Student: The target is the sulfurtransferase TusA: MTDTPLPVPAGDIAVADTWDAGDMGCGALVSRLRRRLRAMPGQVLYMVTRDAGAPEDIPAWCRMTRNELLRYDAQAHGFWIRSRLDW

The starting antibody Fv, with heavy (HC) and light (LC) chains each numbered sequentially, is: VH: EVQLVQSGAEVKKPGESLKISCKGSGYTSTSARLAWVRQMPGKGLEWMGMILLSSGITRYSPSFQGQVTISADKSITTAYLQWSSLKASDTAMYYCARIEDPEEDYFEYWGQGTLVTVSS VL: DIVMTQTPLSSPVTLGQPASISCRSSQSLVDDDGEIYLSWLQQRPGQPPRLLIYKGSDRASGVPDRFSGSGAGTDFTLKISRVEAEDVGVYYCMQVRHRPYTFGGGTKVEIK

Predicted starting complex, target first:
């Protein structure tokens, strides 16, 4: 099973995969995010989410889980996350 | 449609090196992973390890760590399984399997197998 | 390592009758979100393995609905509601929750 690719806003960050998480709630969002990042160690995921808490929750989650948030684009609702290597 | 085509059967002697291949076509994901699975004659299946094709990052079963090398070419279409010095106990059927799912490592696509025979 | 134990080792079955294969894991294959990391594979004589069931109960593409998977925690079942001649082969469960990924020992389904 694969996702339909998302358009990625222009920039210098090489993206290995994209994911439209829609408006799913924070618990389900971070659970699926964890599984996706585990499948792509060292690589960057571009994730779009409309969950209202995501602008605060995703940065905190990345810090707690030792994954790196490289960029956030509020207009696109997009997050560039580099997966840690030690999964 | 994803298809995996493995290199042909090999007959080798102990101590020889060997590199077998698994070439994929029809894939749609850059996060695809490819696993190697051993089946010794008359026995069940054993997961040897896997590679994330785009990055080259590998994960080995402890039973195979240091015994084989898993790699992929830069075009991300072909993965390899490699021995530097074959043993008679390496005689087996070797399958590749490809994982396309972005979240779970279920083995959706399988190659046809490569029979490796190592005998004096 | 998660140990996967399959029973029975051999399941001779009359054509058209059901078959049931059990798989038990030494650790839970279900995460905190309820996701199930158990697959079932079929290997027909002389052929590579084929994915039948993933996520405990989801049928892979092209797999007929006479195959069903169920279970949770550490106990899982594959059922074939009406065995056909083409179902002869060895069936394996496989866990993908924790590396190294491990298989059950296999169950041979054959026509008696």

Tutor: Every structure here, and every gain, loss or neutral effect, is a computational estimate rather than a measurement.

Student: HC Asp101 grazes target Met1, and LC Arg99 hydrogen-bonds to the backbone of target Trp87. Does HC D101E with LC R99F leave binding unchanged?

Tutor: No, predicted binding goes far down, with no reliable pose. Phenylalanine cannot make arginine's hydrogen bond, but either mutation could be responsible. The start remains the template, our best design so far.

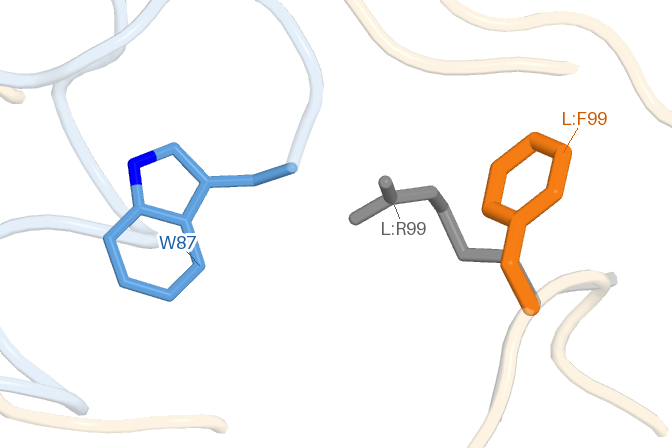
LC R99F is overlaid on the template's pose, with the old side chain gray, the new one orange and target Trp87 blue. In every panel, a dashed line is a polar contact in that particular model; a bond that most other predictions lack is treated as absent in the text.

Student: HC Thr28 has no steady contact, and HC Arg33 brushes target Ala39. Would HC T28E with R33L be a gain or a loss?

Tutor: A large predicted loss. The binder has no convincing placement, which such sparse contacts don't explain.

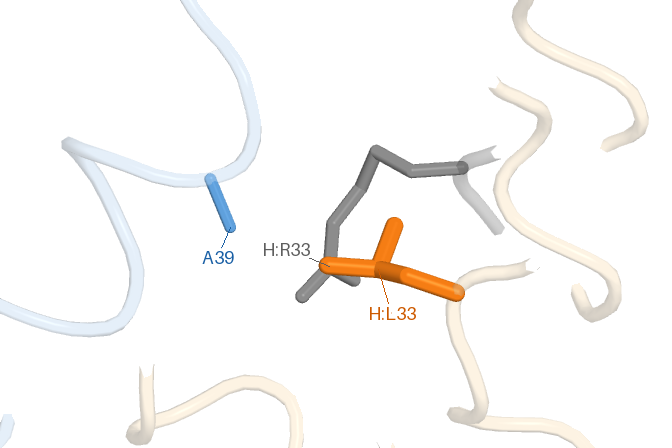
HC R33L is shown with target Ala39.

Student: LC Tyr37 lightly touches target Arg35. Is binding worse or better with LC Y37L plus HC R33S, beside target Ala39?

Tutor: Far worse in the prediction, again without a dependable pose. Losing HC Arg33 is common to both rounds, though neither isolates it.

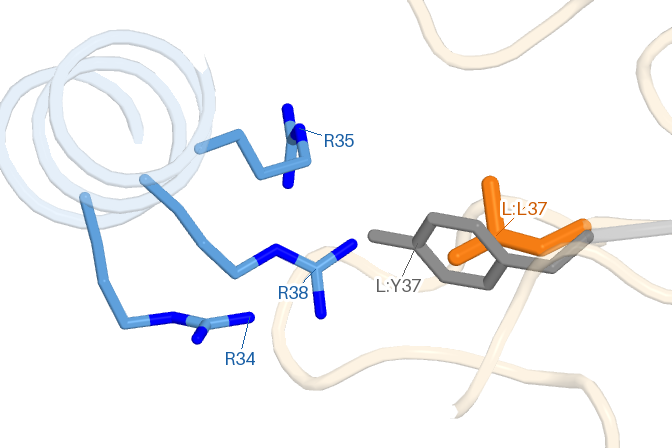
LC Y37L is overlaid on the template's pose by target Arg34, Arg35 and Arg38.

Student: HC Leu52 rests against target Met40, Pro41 and Gln43. How does HC L52I alter recognition?

Tutor: Predicted recognition worsens sharply, leaving the pose uncertain. Isoleucine is just as large but branches nearer the backbone, so shape is probably the problem.

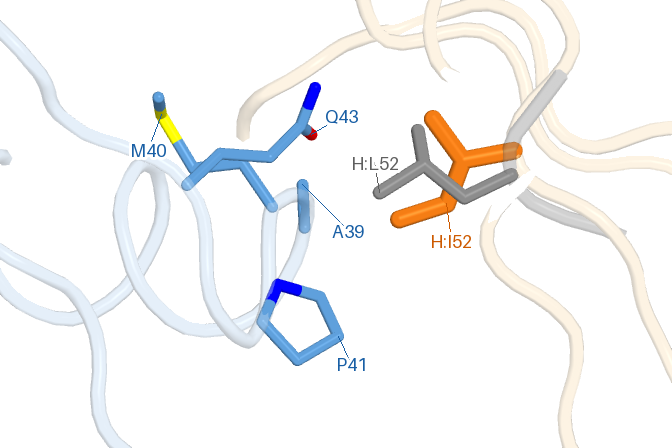
HC L52I is shown with target Ala39, Met40, Pro41 and Gln43.

Student: Explain what HC L52R, at that same patch, does together with LC V96L, where valine grazes target Arg38.

Tutor: The pair leaves predicted binding about unchanged, so the template stays. In a shifted pose, HC Arg52 forms a salt bridge with target Asp17, while target Arg38 bonds to the LC Leu96 backbone and pairs with HC Asp105. HC Thr30 loses its bond to target Ala16, and HC Ser55 replaces Ser54 in bonding target Gln43. Gains and losses seem to cancel.

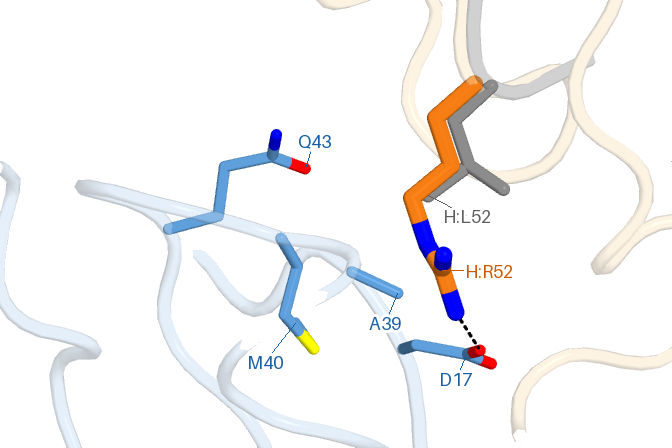
HC L52R is shown by target Asp17, Met40 and Gln43, with the old binder overlaid on the new pose.

Student: What's HC R33Y alone likely to do, given arginine's light touch on target Ala39?

Tutor: Likely diminish binding greatly; no trustworthy pose is predicted. Every variant lacking this arginine fares badly, so it may support the neighbouring loops.

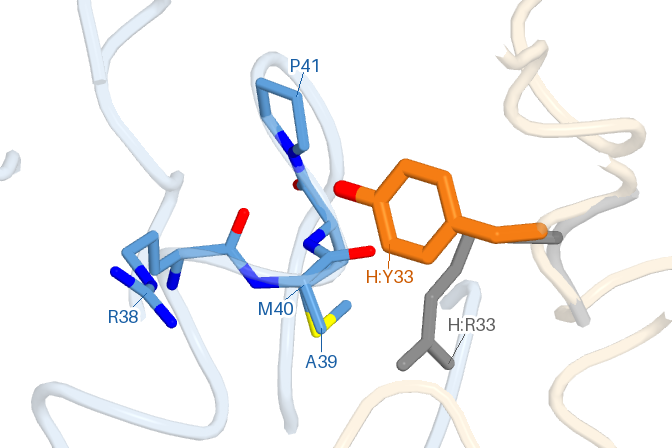
HC R33Y is overlaid on the template's pose by target Arg38, Ala39, Met40 and Pro41.

Student: Does HC D101L, replacing the aspartate that skims target Met1, leave binding unchanged?

Tutor: No, computed binding drops steeply, with no settled pose. The glutamate variant also suffers, so perhaps this short acidic side chain helps shape its loop.

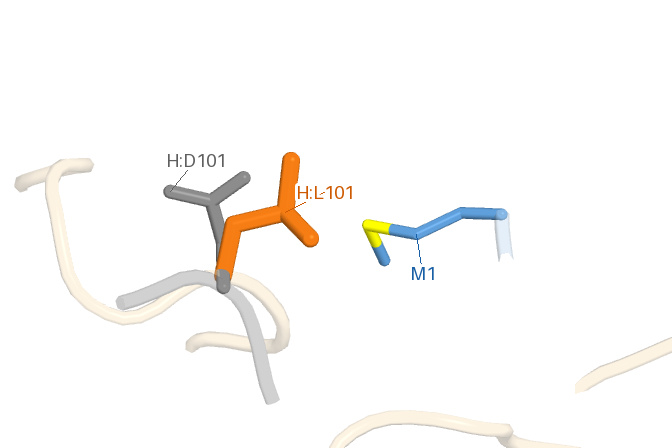
HC D101L is shown with target Met1.

Student: HC Glu103 forms salt bridges with target Arg32, Arg35 and Arg36. Would HC E103N be a gain or a loss?

Tutor: A large predicted loss, with no clear placement. Shorter, neutral asparagine presumably cannot hold that positively charged stretch of helix.

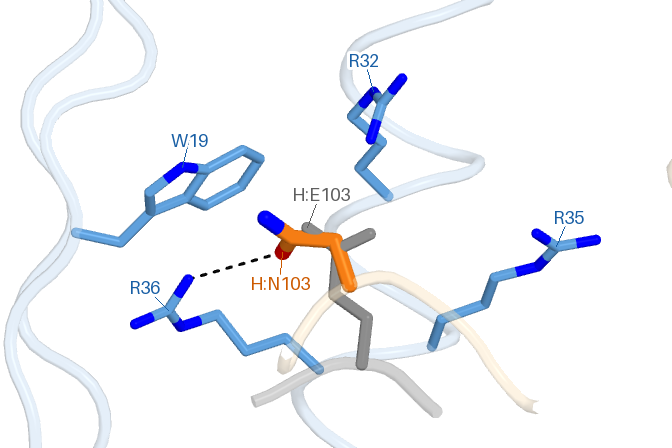
HC E103N is shown with target Trp19, Arg32, Arg35 and Arg36.

Student: HC Ser31 hydrogen-bonds to target Asp17. Is binding worse or better with HC S31T?

Tutor: Better, by prediction, and this becomes the template. Threonine trades the hydrogen bond for packing against target Asp17 and Met40, its extra methyl probably improving the fit.

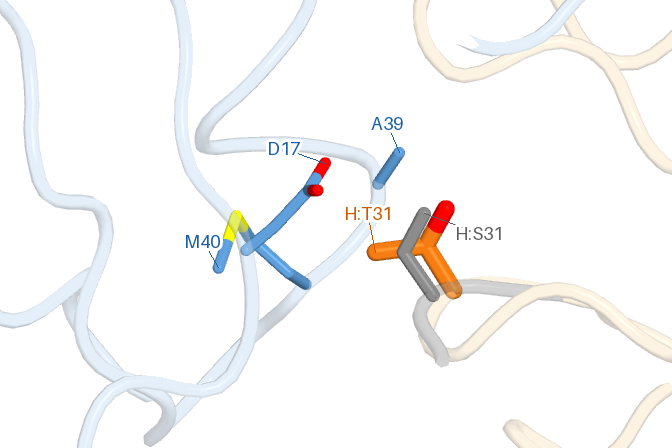
HC S31T is shown with target Asp17, Ala39 and Met40.

Student: How does HC T31Y, replacing that threonine against target Asp17 and Met40, alter recognition?

Tutor: Modelled recognition worsens greatly, and no reliable pose emerges. A site that takes serine or threonine may lack room for a ring.

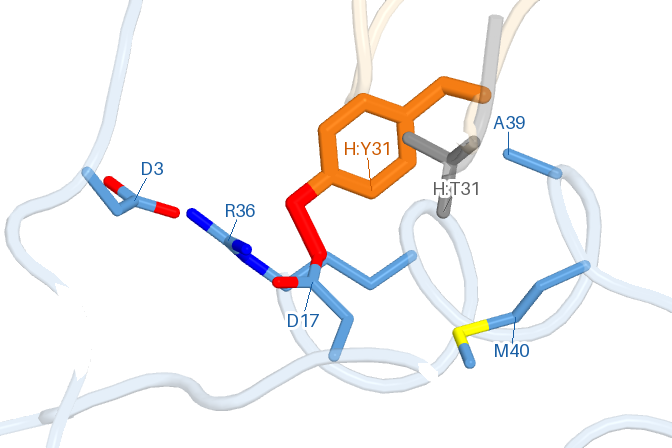
HC T31Y is shown with target Asp17, Arg36, Ala39 and Met40.

Student: HC Leu52 now lies against target Met40 and Pro41. LC Asp33 hydrogen-bonds to target Ser31 and pairs with target Arg35. Explain what HC L52Y with LC D33S does.

Tutor: It enhances predicted binding, and both mutations enter the template. HC Tyr52 covers target Ala39 and Pro41, while LC Ser33 only grazes target Ser31. Aromatic rings sit well against proline, which may outweigh the lost polar contacts, but the two effects aren't separated.

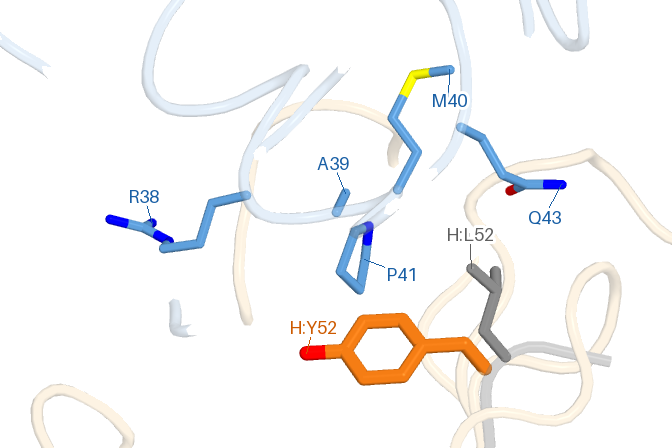
HC L52Y is shown with target Ala39, Met40 and Pro41.

Student: What's HC Y52W with E103W likely to do, replacing that tyrosine and the glutamate bridging target Arg32, Arg35 and Arg36?

Tutor: Likely diminish binding, the predictions say, so neither is kept. The pose shifts: HC Trp52 retains the packing and bonds to the target Arg38 backbone, and LC Asp31 pairs with target Arg34. HC Trp103 lies against target Trp19, Arg32 and Arg36, but that probably cannot repay the lost salt bridges.

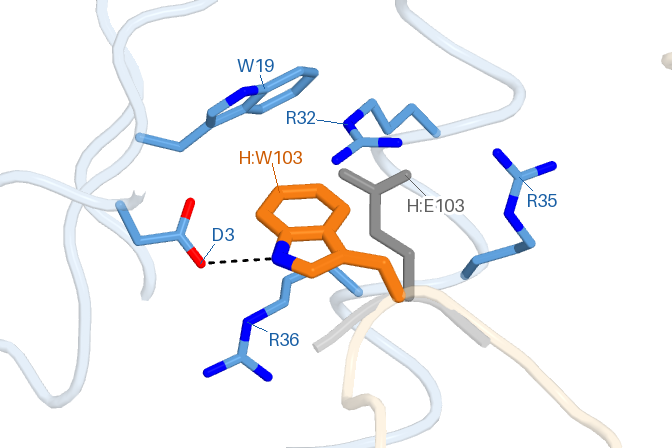
HC E103W is shown with target Trp19, Arg32, Arg35 and Arg36.

Student: HC Ser54 hydrogen-bonds to target Gln43, and HC Asp105 forms a salt bridge with target Arg38. Does HC S54G with D105P leave binding unchanged?

Tutor: No, predicted binding goes down. Glycine still bonds to target Gln43 through its backbone, but proline makes no steady contact. The lost charge or altered loop flexibility may outweigh new hydrogen bonds from the LC to target Ser31 and Arg38.

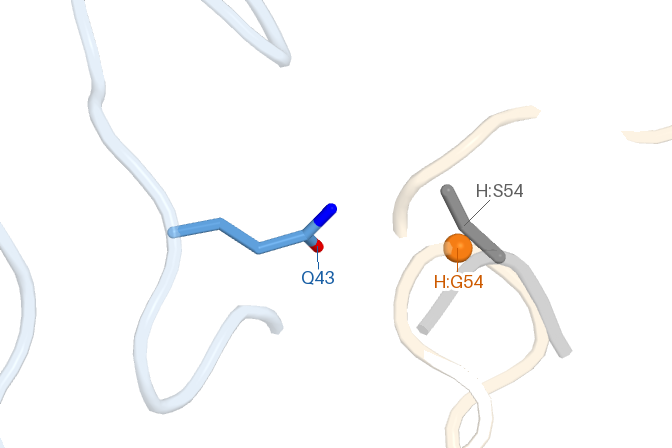
HC S54G is shown with target Gln43.

Student: HC Ser54 and Ser55 both meet target Gln43. Would HC S54K with S55R be a gain or a loss?

Tutor: A heavy predicted loss, without a credible pose. Two long, positive side chains may crowd this turn or repel each other.

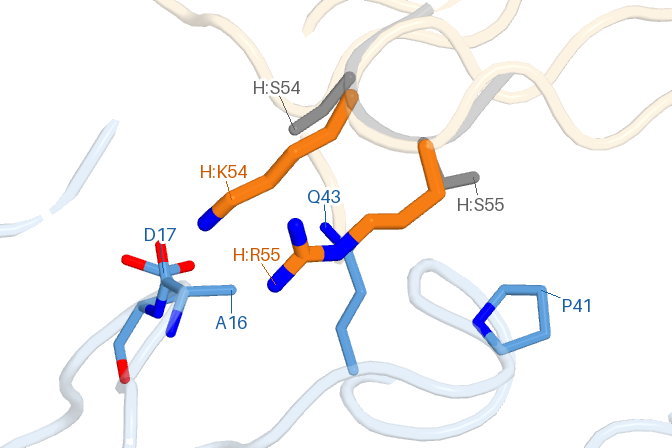
HC S54K and S55R are overlaid on the template's pose by target Ala16, Asp17, Pro41 and Gln43.

Student: HC Tyr27 has no steady contact, and LC Ser33 brushes target Ser31. Is binding worse or better with HC Y27K plus LC S33D?

Tutor: Better, as computed, and the template takes both. The restored LC Asp33 hydrogen-bonds to target Ser31, and HC Glu104 gains a salt bridge with target Arg35. Negative charge plausibly suits this helix, though HC Lys27, also without steady contact, could help indirectly.

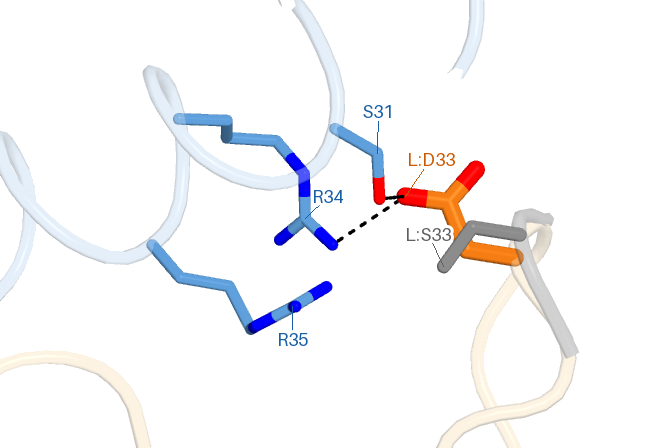
LC S33D is shown with target Ser31, Arg34 and Arg35.

Student: HC Glu103 still bridges its target arginines, and LC Tyr37 now packs against and hydrogen-bonds to target Arg38. How does HC E103L with LC Y37S alter recognition?

Tutor: Predicted recognition worsens greatly. Leucine touches target Arg32 and Arg35, bonding to the latter through its backbone, while serine loses contact. Target Arg35 switches from HC Glu104 to LC Asp31 and Asp33, apparently too little to replace the charge and the ring.

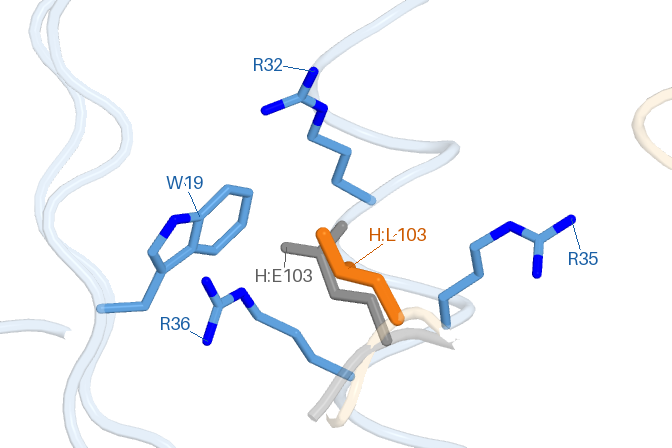
HC E103L is shown with target Trp19, Arg32, Arg35 and Arg36.

Student: Explain what LC Y37V with R99N does, replacing the partners of target Arg38 and the target Trp87 backbone.

Tutor: It impairs predicted binding, so the template stays. Neither new residue holds a contact, and target Arg35 swaps HC Glu104 for LC Asp33. Both side chains are probably too short to reach.

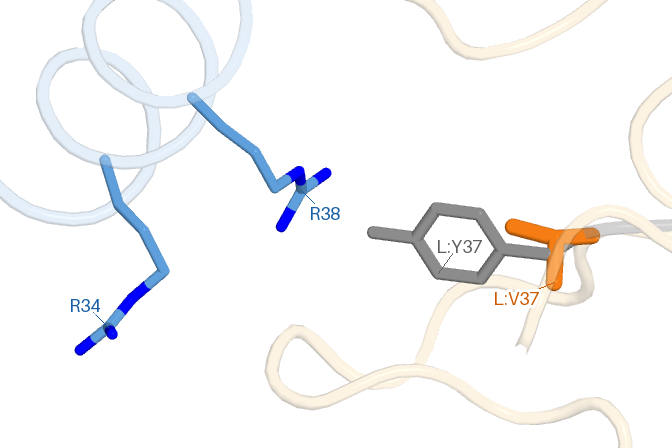
LC Y37V is shown with target Arg34 and Arg38.

Student: Which design ranks best overall?

Tutor: The one carrying HC Y27K, S31T and L52Y, with LC Asp33 back in place. It is predicted to bind far better than the start, with a confidently modelled interface: VH: EVQLVQSGAEVKKPGESLKISCKGSGKTSTTARLAWVRQMPGKGLEWMGMIYLSSGITRYSPSFQGQVTISADKSITTAYLQWSSLKASDTAMYYCARIEDPEEDYFEYWGQGTLVTVSS VL: DIVMTQTPLSSPVTLGQPASISCRSSQSLVDDDGEIYLSWLQQRPGQPPRLLIYKGSDRASGVPDRFSGSGAGTDFTLKISRVEAEDVGVYYCMQVRHRPYTFGGGTKVEIK

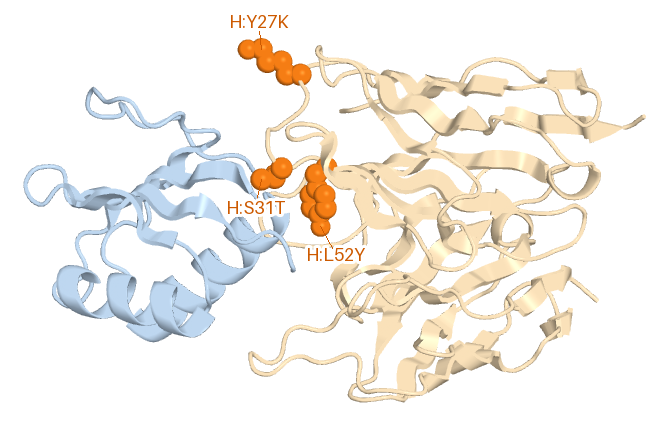
The whole complex shows the target in pale blue and the binder in pale orange, with side chains that differ from the start as orange spheres.

Student: What does this target want from a binder?

Tutor: The predictions favor acidic residues along its arginine-rich helix: HC Glu103 facing target Arg32, Arg35 and Arg36, supported by HC Glu104, HC Asp105 and LC Asp33. They favor small threonine at HC 31, and the best design sets HC Tyr52 over target Ala39 and Pro41. It also keeps HC Ser54 and Ser55 by target Gln43, LC Tyr37 on target Arg38, and LC Arg99 reaching target Trp87, though evidence for these comes from paired mutations.

They disfavor neutralising HC Glu103, isoleucine at HC 52, a ring at HC 31, and long basic residues together at HC 54 and 55. They also argue against replacing HC Arg33 or Asp101, however little those appear to touch the target.